Researcher: The target is the FimD/PapC C-terminal domain-containing protein from Pseudomonas, possibly one domain of a longer chain. The binder is an antibody Fv, numbered sequentially along each chain, heavy (HC) and light (LC).
Target sequence: MVKAGFSARKVQRLVITARNSDGEPLPFGAQVSDATGKPLGIVGQAGQFMLGTTHNIQILHVRWGEKPAEQCQLHLDADSQPEEQGYQIRESACL
Starting binder, HC then LC: VH: QVQLVESGGGVVQPGRSLRLSCAASGFTFKNYVDHWVRQTPDRGLEWVAIILGKPNVKFYADSVKGRFTISRDNYKNTLYLQMNSLRAEDTAVYFCARDPEKDGDDDVLVYWGQGTLVTVSS VL: DIQMTQSPSTLSASVGDRVTITCRASQSFSFAFAWYQQKPGKAPKLLIYKADNLYTGVPSRFSGSGSGTEFTLTISGLQPDDFVTYYCLQELIFFTFGQGTKVEIK

Co-folded model of the target and the binder:
């Protein structure tokens, strides 16, 4: 049975543009992981990164250094947008 | 039918630049998702870059970040790969590839050109 | 990044044999996985998508299975045209091909 936002047998692909509290893109090369620390991607140009998922991800961790100020969290809403070209494109604040 | 044709390959010295083109014909999709993939006899297939249609988002393999740029001219229906600061390890056959139009399936990299050879040697 | 280890690198078999090719992933996932066939001098051709879906026009002797960290391609009843190279692809975190498996006639 297919559910809203996820297909039972479908990979959901997201492109996220992430910005810090000042509205600036996150640093190129920042590492993206899930809440358990599993690597999911790397931030590219303009704060953008791409990831795939087969289940709902609500929190992403982003890290570009050892200091607390060099880390942040992205909260992904449960709302899904219709996919464009097989990708969901979102903007999100990393706090 | 649909077709992808690469061009622009050749022999160049390390440190030089080369631009590959991929002419697409016969496609009537609303949006295109395109890739460059390269191949060497000893390392096989390696994905290089992707470009989405809207908003024209691009991603690169680590091995080429900062040196290669993928782009597309939708008016000319042509995909490009600008390759700068070429290295011996960039020697490969370069393919362009296009995803099928989204219709509920998740398949990717379905349409391929026949490849163009880039040789980087002194 | 997800690393893919494809085995074997070379496989010797006879026409009519049943063979399996395996790709192992460094991280667990499902569905974001495909198999390609490549004949010499030609571009790769999609065989299997979403780990186990046969692509249109591909003969039914090809089948895919697996999830988690291990994915397999099975060819039941090898034909002369099947003695070529096969690649797996993970498509969850960017795209990573396996190293390839050349199927050779014994």
């Amino acid at each position: 049975m297919v559910k809203a936002g996820f297909s039972a047998r479908k990979v959901q692909r997201l492109v996220i543009t992430a910005r810090n509290s000042d509205g600036e893109p996150l640093p190129f090369g920042a590492q993206v992981s899930d809440a358990t620390g599993k690597p999911l991607g790397i931030v590219g140009q303009a704060g953008q990164f791409m990831l795939g998922t087969t289940h709902n991800i609500q929190i992403l961790h982003v890290r570009w250094g050892e200091k607390p100020a060099e880390q942040c969290q992205l909260h992904l809403d449960a709302d899904s947008q219709p996919e464009e070209q097989g990708y969901q494109i979102r903007e999100s604040a990393c706090l | 039918q649909v077709q992808l044709v690469e061009s622009g390959g050749g022999v160049v010295q390390p440190g030089r630049s080369l631009r590959l083109s991929c002419a697409a014909s016969g496609f009537t999709f609303k949006n295109y998702v395109d890739h460059w993939v390269r191949q060497t006899p000893d390392r096989g297939l390696e994905w290089v870059a992707i470009i989405l249609g809207k908003p024209n988002v691009k991603f690169y393999a680590d091995s080429v970040k900062g040196r290669f740029t993928i782009s597309r001219d939708n008016y000319k229906n042509t995909l490009y790969l600008q390759m700068n600061s070429l290295r011996a390890e960039d020697t490969a056959v370069y393919f362009c590839a296009r995803d099928p139009e989204k219709d509920g399936d998740d398949d990717v990299l379905v349409y391929w050109g026949q490849g163009t050879l880039v040789t980087v040697s002194s | 990044d997800i690393q893919m280890t494809q085995s074997p690198s070379t496989l010797s078999a006879s026409v009519g044999d049943r063979v399996t090719i395996t790709c192992r992933a460094s991280q667990s996932f499902s569905f974001a996985f495909a198999w390609y066939q490549q004949k010499p001098g030609k571009a790769p051709k999609l065989l299997i998508y979403k780990a186990d879906n046969l692509y249109t026009g591909v003969p039914s002797r090809f089948s895919g299975s697996g999830s988690g960290t291990e994915f397999t391609l099975t060819i039941s009843g090898l034909q002369p045209d099947d003695f070529v190279t096969y690649y797996c692809l993970q498509e969850l975190i960017f795209f990573t091909f396996g190293q390839g498996t050349k199927v050779e006639i014994k």
Structures and verdicts alike are computed, so "better" or "worse" binding here is a model's estimate, not a measurement.

Researcher: Take the first candidate: glutamine in place of HC Asp106, with serine in place of LC Leu92. Does the pair strengthen or weaken the complex with the target?

Modeller: Neither, by prediction; the baseline stays. In CDR-H3, Asp106 hydrogen-bonds to the backbone of target Val11, and Gln106 loses that. In CDR-L3, residue 92 keeps its backbone-to-backbone bond with Gly52. Serine gives up leucine's greasy contact there, but its side chain adds a bond to Gly52's backbone. The losses and gains may simply offset.

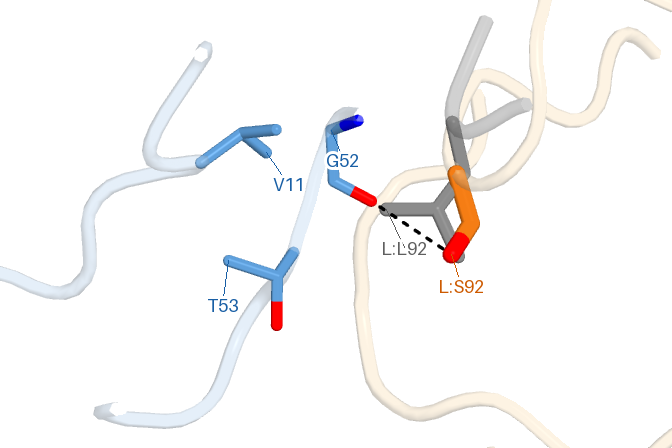
Serine in place of LC Leu92, near target Val11, Gly52 and Thr53, with the old side chain gray, the new one orange and the target blue. Here and below, any dashes link polar atoms that lie close in one sampled model; the discussion ignores those that don't recur across predictions.

Researcher: Suppose the baseline acquires asparagine in place of HC Val33 and asparagine in place of LC Ser30. Which direction would binding move?

Modeller: Probably nowhere; the prediction stays flat, and the baseline is unchanged. Val33, in CDR-H1, rests against target Gln85 and Tyr87. Asn33 keeps Gln85 and bonds to its backbone, but leaves Tyr87. In CDR-L1, residue 30 only grazes Val11 and Thr54 either way. A polar bond may be compensating for lost greasy contact at position 33.

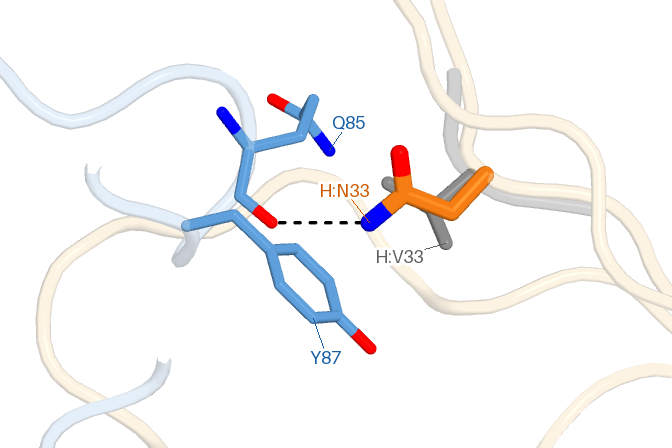
Asparagine in place of HC Val33, near target Gln85 and Tyr87.

Researcher: How would proline in place of HC Leu52, together with aspartate in place of LC Phe31, change the binder's engagement with the target?

Modeller: It weakens engagement greatly, according to the model, so the baseline stands. Leu52, in CDR-H2, lies against target Tyr87; Phe31, in CDR-L1, covers Arg9 and Thr54. With both replaced, the model can't place either new residue dependably. Losing two broad hydrophobic side chains at once is a likely reason, but the pair doesn't show which matters more.

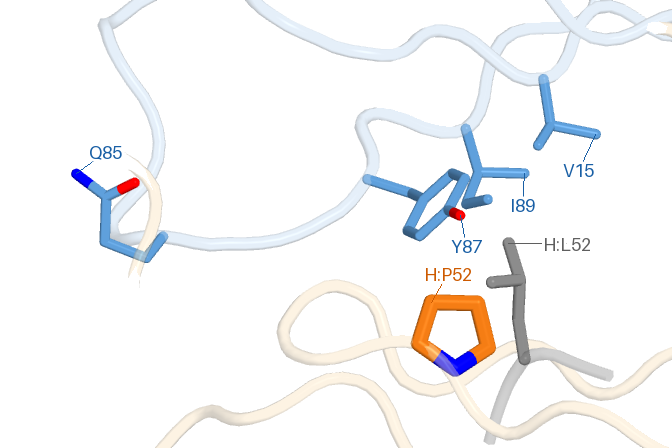
Proline in place of HC Leu52, near target Val15, Gln85, Tyr87 and Ile89.

Researcher: I would like to know how the candidate with aspartate in place of LC Glu91 compares with the baseline in its affinity for the target.

Modeller: It outperforms the baseline in predicted affinity and becomes the new baseline. Residue 91 sits in CDR-L3 facing target Arg13. Glutamate and aspartate both form a salt bridge with that arginine, and both bond to it through their own backbone. The negative charge suits Arg13 in either case; the listed contacts don't explain why the shorter acid scores better.

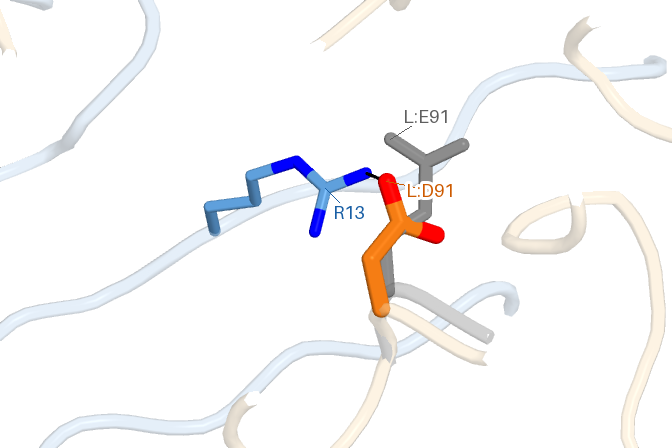
Aspartate in place of LC Glu91, near target Arg13.

Researcher: How does asparagine in place of HC Lys102 look for binding?

Modeller: Unremarkable, with predicted binding about level; the baseline stays. Lys102, in CDR-H3, bonds through its backbone to target Gln85 and lies against Gln85 and Gly86. Asn102 holds none of this steadily. Elsewhere, LC Asp52 loses its salt bridge with Arg9, while the backbone of HC Asn31 picks up a bond to Gln85, which perhaps covers part of the loss.

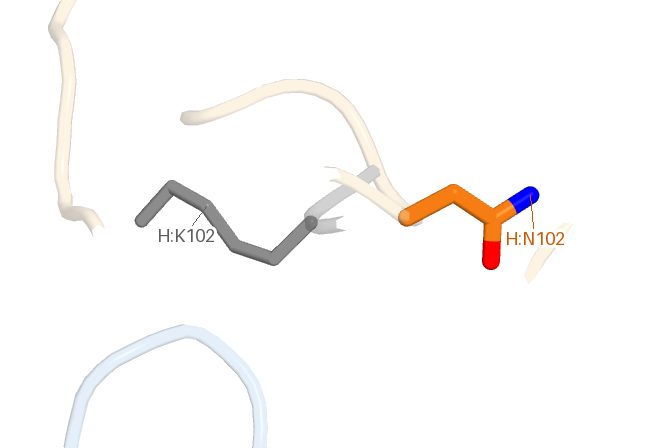
Asparagine in place of HC Lys102, with the old binder laid onto the new pose and no target residue close enough to be drawn.

Researcher: Describe the change in predicted affinity when glutamine takes the place of HC Asp107 and valine the place of LC Phe29.

Modeller: Predicted affinity rises, and this candidate becomes the baseline. Neither residue, in CDR-H3 or CDR-L1, has steady target contact before or after. The differences lie nearby: HC Leu52 now also reaches target Val15, and LC Ser30 gains a hydrogen bond and close contact with Thr54. Any benefit is therefore probably indirect, and the pair can't be separated.

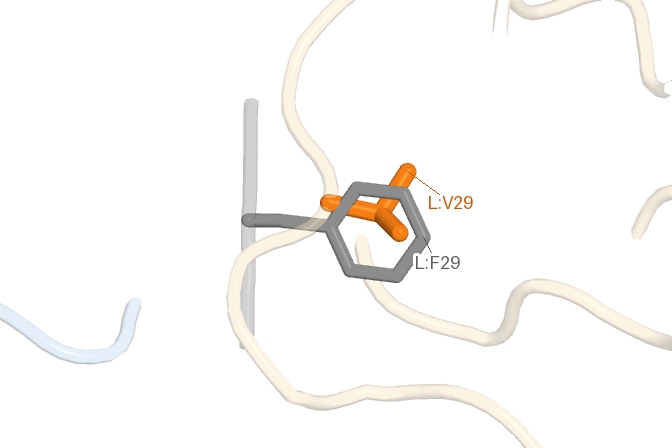
Valine in place of LC Phe29, with no target residue close enough to be drawn.

Researcher: Does isoleucine in place of HC Leu52, combined with asparagine in place of HC Lys102, strengthen or weaken the complex?

Modeller: It does neither in the prediction, so the baseline holds. Ile52 stays against target Tyr87 but leaves Val15. Asn102 keeps the backbone bond to Gln85 that Lys102 makes, and now touches Gly86 too. HC Asp106 also gains a salt bridge with Lys10. Isoleucine is still a greasy side chain, which may be why position 52 tolerates it.

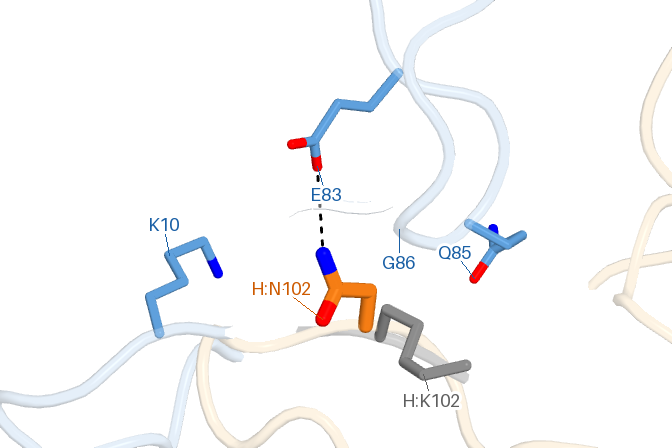
Asparagine in place of HC Lys102, near target Lys10, Glu83, Gln85 and Gly86.

Researcher: If the baseline takes on leucine in place of HC Ile50 and serine in place of HC Asp99, which way would binding move?

Modeller: Downward, most likely; the candidate is predicted worse and the baseline stays. Ile50, in CDR-H2, sits against target Met50, whereas Leu50 only brushes Met50 and Tyr87. Asp99, in CDR-H3, grazes Gln85, and Ser99 loses even that. The whole pose shifts: new contacts gather on Gln85, while HC Val33 leaves Tyr87 and HC Leu52 leaves Val15. Those hydrophobic losses may outweigh the polar gains.

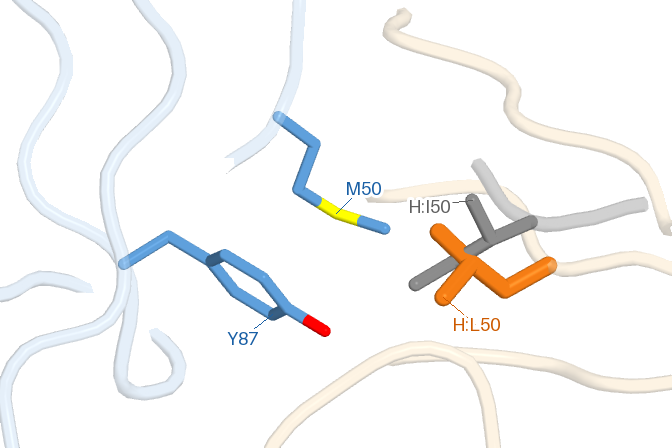
Leucine in place of HC Ile50, near target Met50 and Tyr87.

Researcher: How would tyrosine in place of HC Val33 change engagement with the target?

Modeller: It weakens engagement by a large margin in the prediction, and the baseline stays. Val33 touches target Gln85 and Tyr87. Tyr33 still lies against Tyr87 and bonds to its backbone, but drops Gln85. The contacts alone don't account for so steep a fall; tyrosine's bulk may be a poor fit, given that the smaller asparagine is tolerated here in an earlier pair.

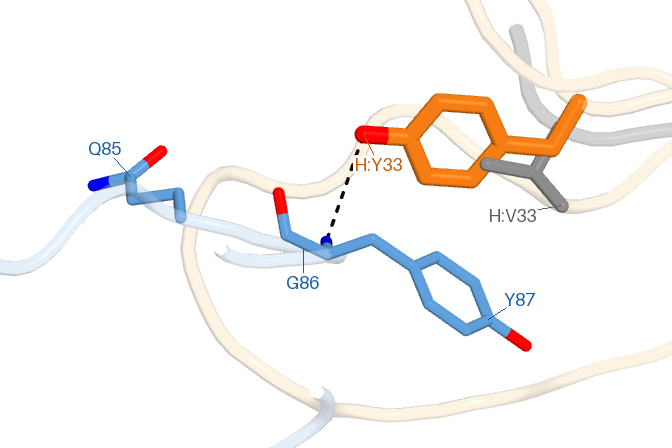
Tyrosine in place of HC Val33, near target Gln85, Gly86 and Tyr87.

Researcher: How does the candidate with arginine in place of LC Gln27 and isoleucine in place of LC Leu92 compare with the baseline in affinity?

Modeller: It matches the baseline closely, as modelled, and doesn't replace it. In CDR-L1, Gln27 bonds to the backbone of target Pro39. Arg27 keeps that bond and adds contact with Lys38 and Pro39, but brings its positive charge near that of Lys38, which may cancel the gain. Ile92 retains everything Leu92 has: the backbone pairing with Gly52 and contact with Gly52 and Thr53.

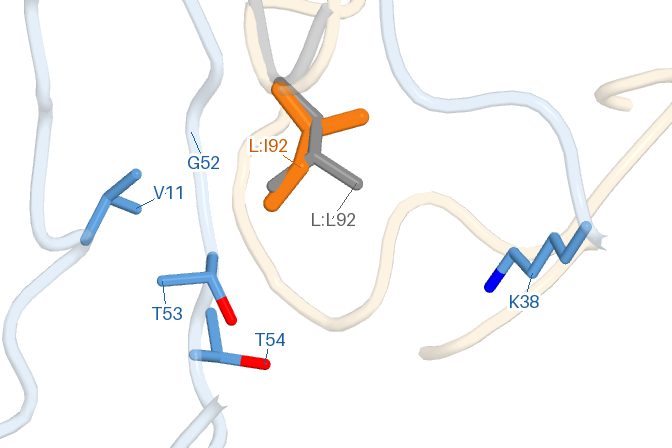
Isoleucine in place of LC Leu92, near target Val11, Lys38, Gly52, Thr53 and Thr54.

Researcher: How do valine in place of HC Asp106 and glutamate in place of LC Phe31 look together?

Modeller: Poor; predicted binding deteriorates sharply, and the baseline stays. Residue 106 merely grazes the target before and after. Phe31 is well buried against target Arg9, Lys10, Val11 and Thr54, and Glu31 keeps no steady contact with any of them. Glutamate's charge might be expected to suit Arg9 and Lys10, yet it apparently doesn't replace the aromatic surface. The pairing leaves some doubt about the share each mutation bears.

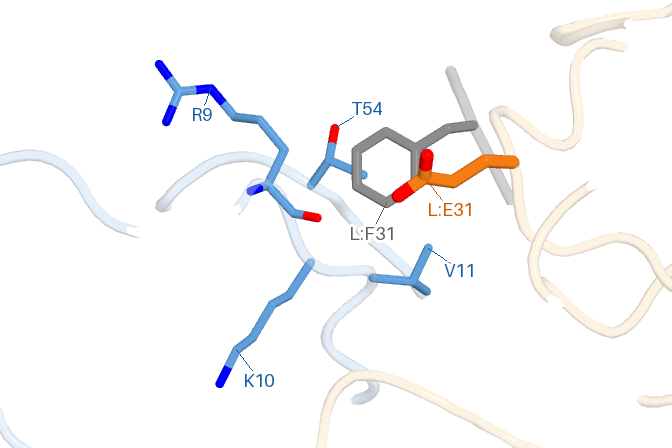
Glutamate in place of LC Phe31, near target Arg9, Lys10, Val11 and Thr54.

Researcher: Describe the change in predicted affinity resulting from alanine in place of HC Val108.

Modeller: Predicted affinity falls, so the baseline is kept. Val108, in CDR-H3, only skims target Arg13, and Ala108 has no steady contact. Two neighbours also let go: HC Leu52 leaves Val15, and LC Ala32 leaves Val11. Valine's extra bulk may help support the surrounding interface, though its own contact is minor.

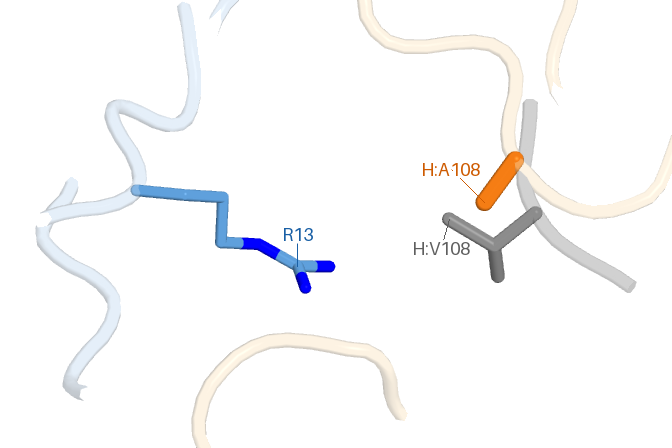
Alanine in place of HC Val108, near target Arg13.

Researcher: Does phenylalanine in place of LC Leu92 strengthen or weaken the complex?

Modeller: Neither, by prediction, and the baseline stays. Phe92 loses the backbone pairing with target Gly52 but still covers Gly52 and Thr53, and reaches Val11. LC Ile93 gains Met50 and Leu51, while LC Ser30 loses Thr54. Added greasy contact may be paying for the lost hydrogen bonds.

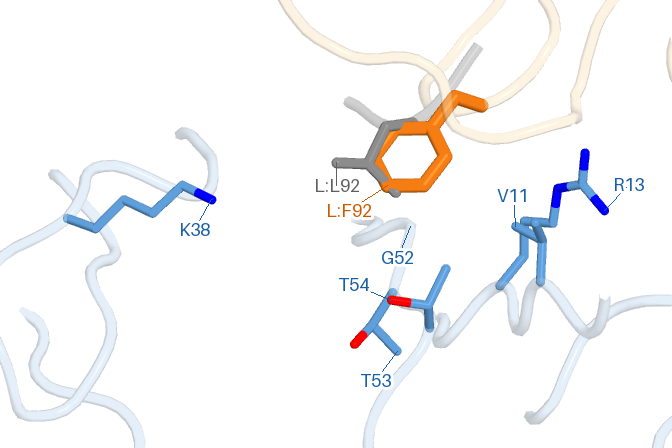
Phenylalanine in place of LC Leu92, near target Val11, Arg13, Lys38, Gly52, Thr53 and Thr54.

Researcher: Picture the baseline with asparagine in place of HC Lys102 and phenylalanine in place of LC Leu54. Which direction would binding move?

Modeller: Downward, most likely; it is predicted worse, and the baseline stays. Lys102's backbone bond to target Gln85 is gone, and Asn102 only skims that residue. Residue 54, in CDR-L2, has no steady target contact either way. The pose shifts, costing HC Val33 its hold on Tyr87 and HC Leu52 its hold on Val15. Asn102 is neutral in two earlier candidates, so Phe54 is a suspect, but the contacts don't prove it.

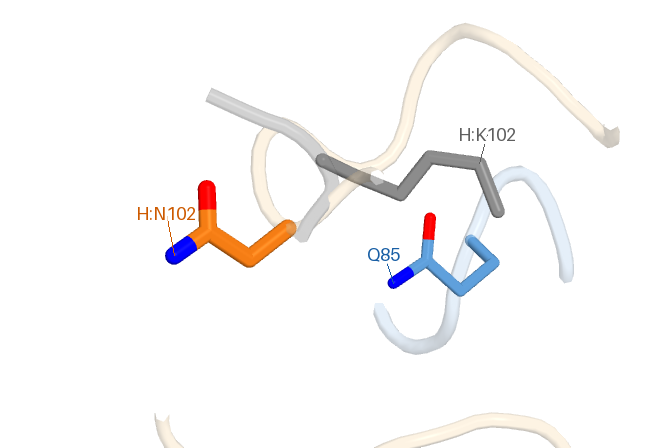
Asparagine in place of HC Lys102, near target Gln85, with the old binder laid onto the new pose.

Researcher: How would glycine in place of HC Leu52 change the binder's engagement?

Modeller: It weakens engagement severely in the model, and the baseline stays. Leu52 touches target Val15 and Tyr87; Gly52 touches neither steadily. HC Lys102 gains contact with Gly86, which evidently doesn't compensate. This mutation stands alone, so the loss is its own, probably because glycine has no side chain to cover that greasy patch.

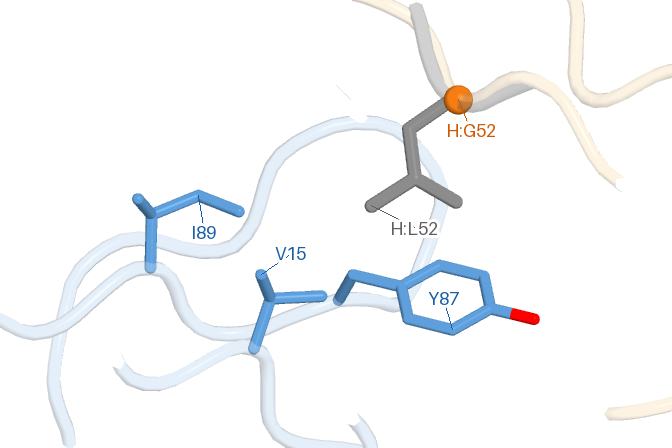
Glycine in place of HC Leu52, near target Val15, Tyr87 and Ile89.

Researcher: Which design stands at the end?

Modeller: The baseline carrying LC Asp91, HC Gln107 and LC Val29. It is predicted to bind far better than the start, with moderate confidence in its interface.
Final binder, HC then LC: VH: QVQLVESGGGVVQPGRSLRLSCAASGFTFKNYVDHWVRQTPDRGLEWVAIILGKPNVKFYADSVKGRFTISRDNYKNTLYLQMNSLRAEDTAVYFCARDPEKDGDDQVLVYWGQGTLVTVSS VL: DIQMTQSPSTLSASVGDRVTITCRASQSVSFAFAWYQQKPGKAPKLLIYKADNLYTGVPSRFSGSGSGTEFTLTISGLQPDDFVTYYCLQDLIFFTFGQGTKVEIK

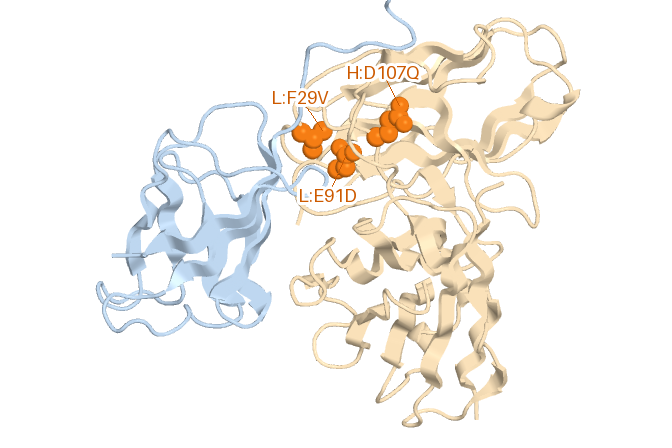
The whole final complex, with the target pale blue, the binder pale orange and the side chains that differ from the start as orange spheres.

Researcher: So what does this target want from a binder?

Modeller: The predictions favor a greasy side chain at HC 52, against Val15 and Tyr87: leucine serves, isoleucine is tolerated in a pair, and glycine is very costly. HC 33 favors something modest in size, such as valine, and not tyrosine. At LC 31 they favor phenylalanine over Arg9, Lys10, Val11 and Thr54; both acidic replacements coincide with large losses, though always alongside a second mutation. LC 91 wants an acid facing Arg13, preferably aspartate.

LC 92 is forgiving: leucine, isoleucine, phenylalanine and serine all come out level, the first replacement by serine and that by isoleucine within pairs. HC 102 is fairly tolerant too, since asparagine is neutral alone. HC 108 favors valine over alanine despite its slight contact. Keeping isoleucine at HC 50 looks prudent, although leucine there is tried only with a second mutation. Finally, residues that never touch the target, such as HC 107 and LC 29, can still matter, but which of those two helps remains open.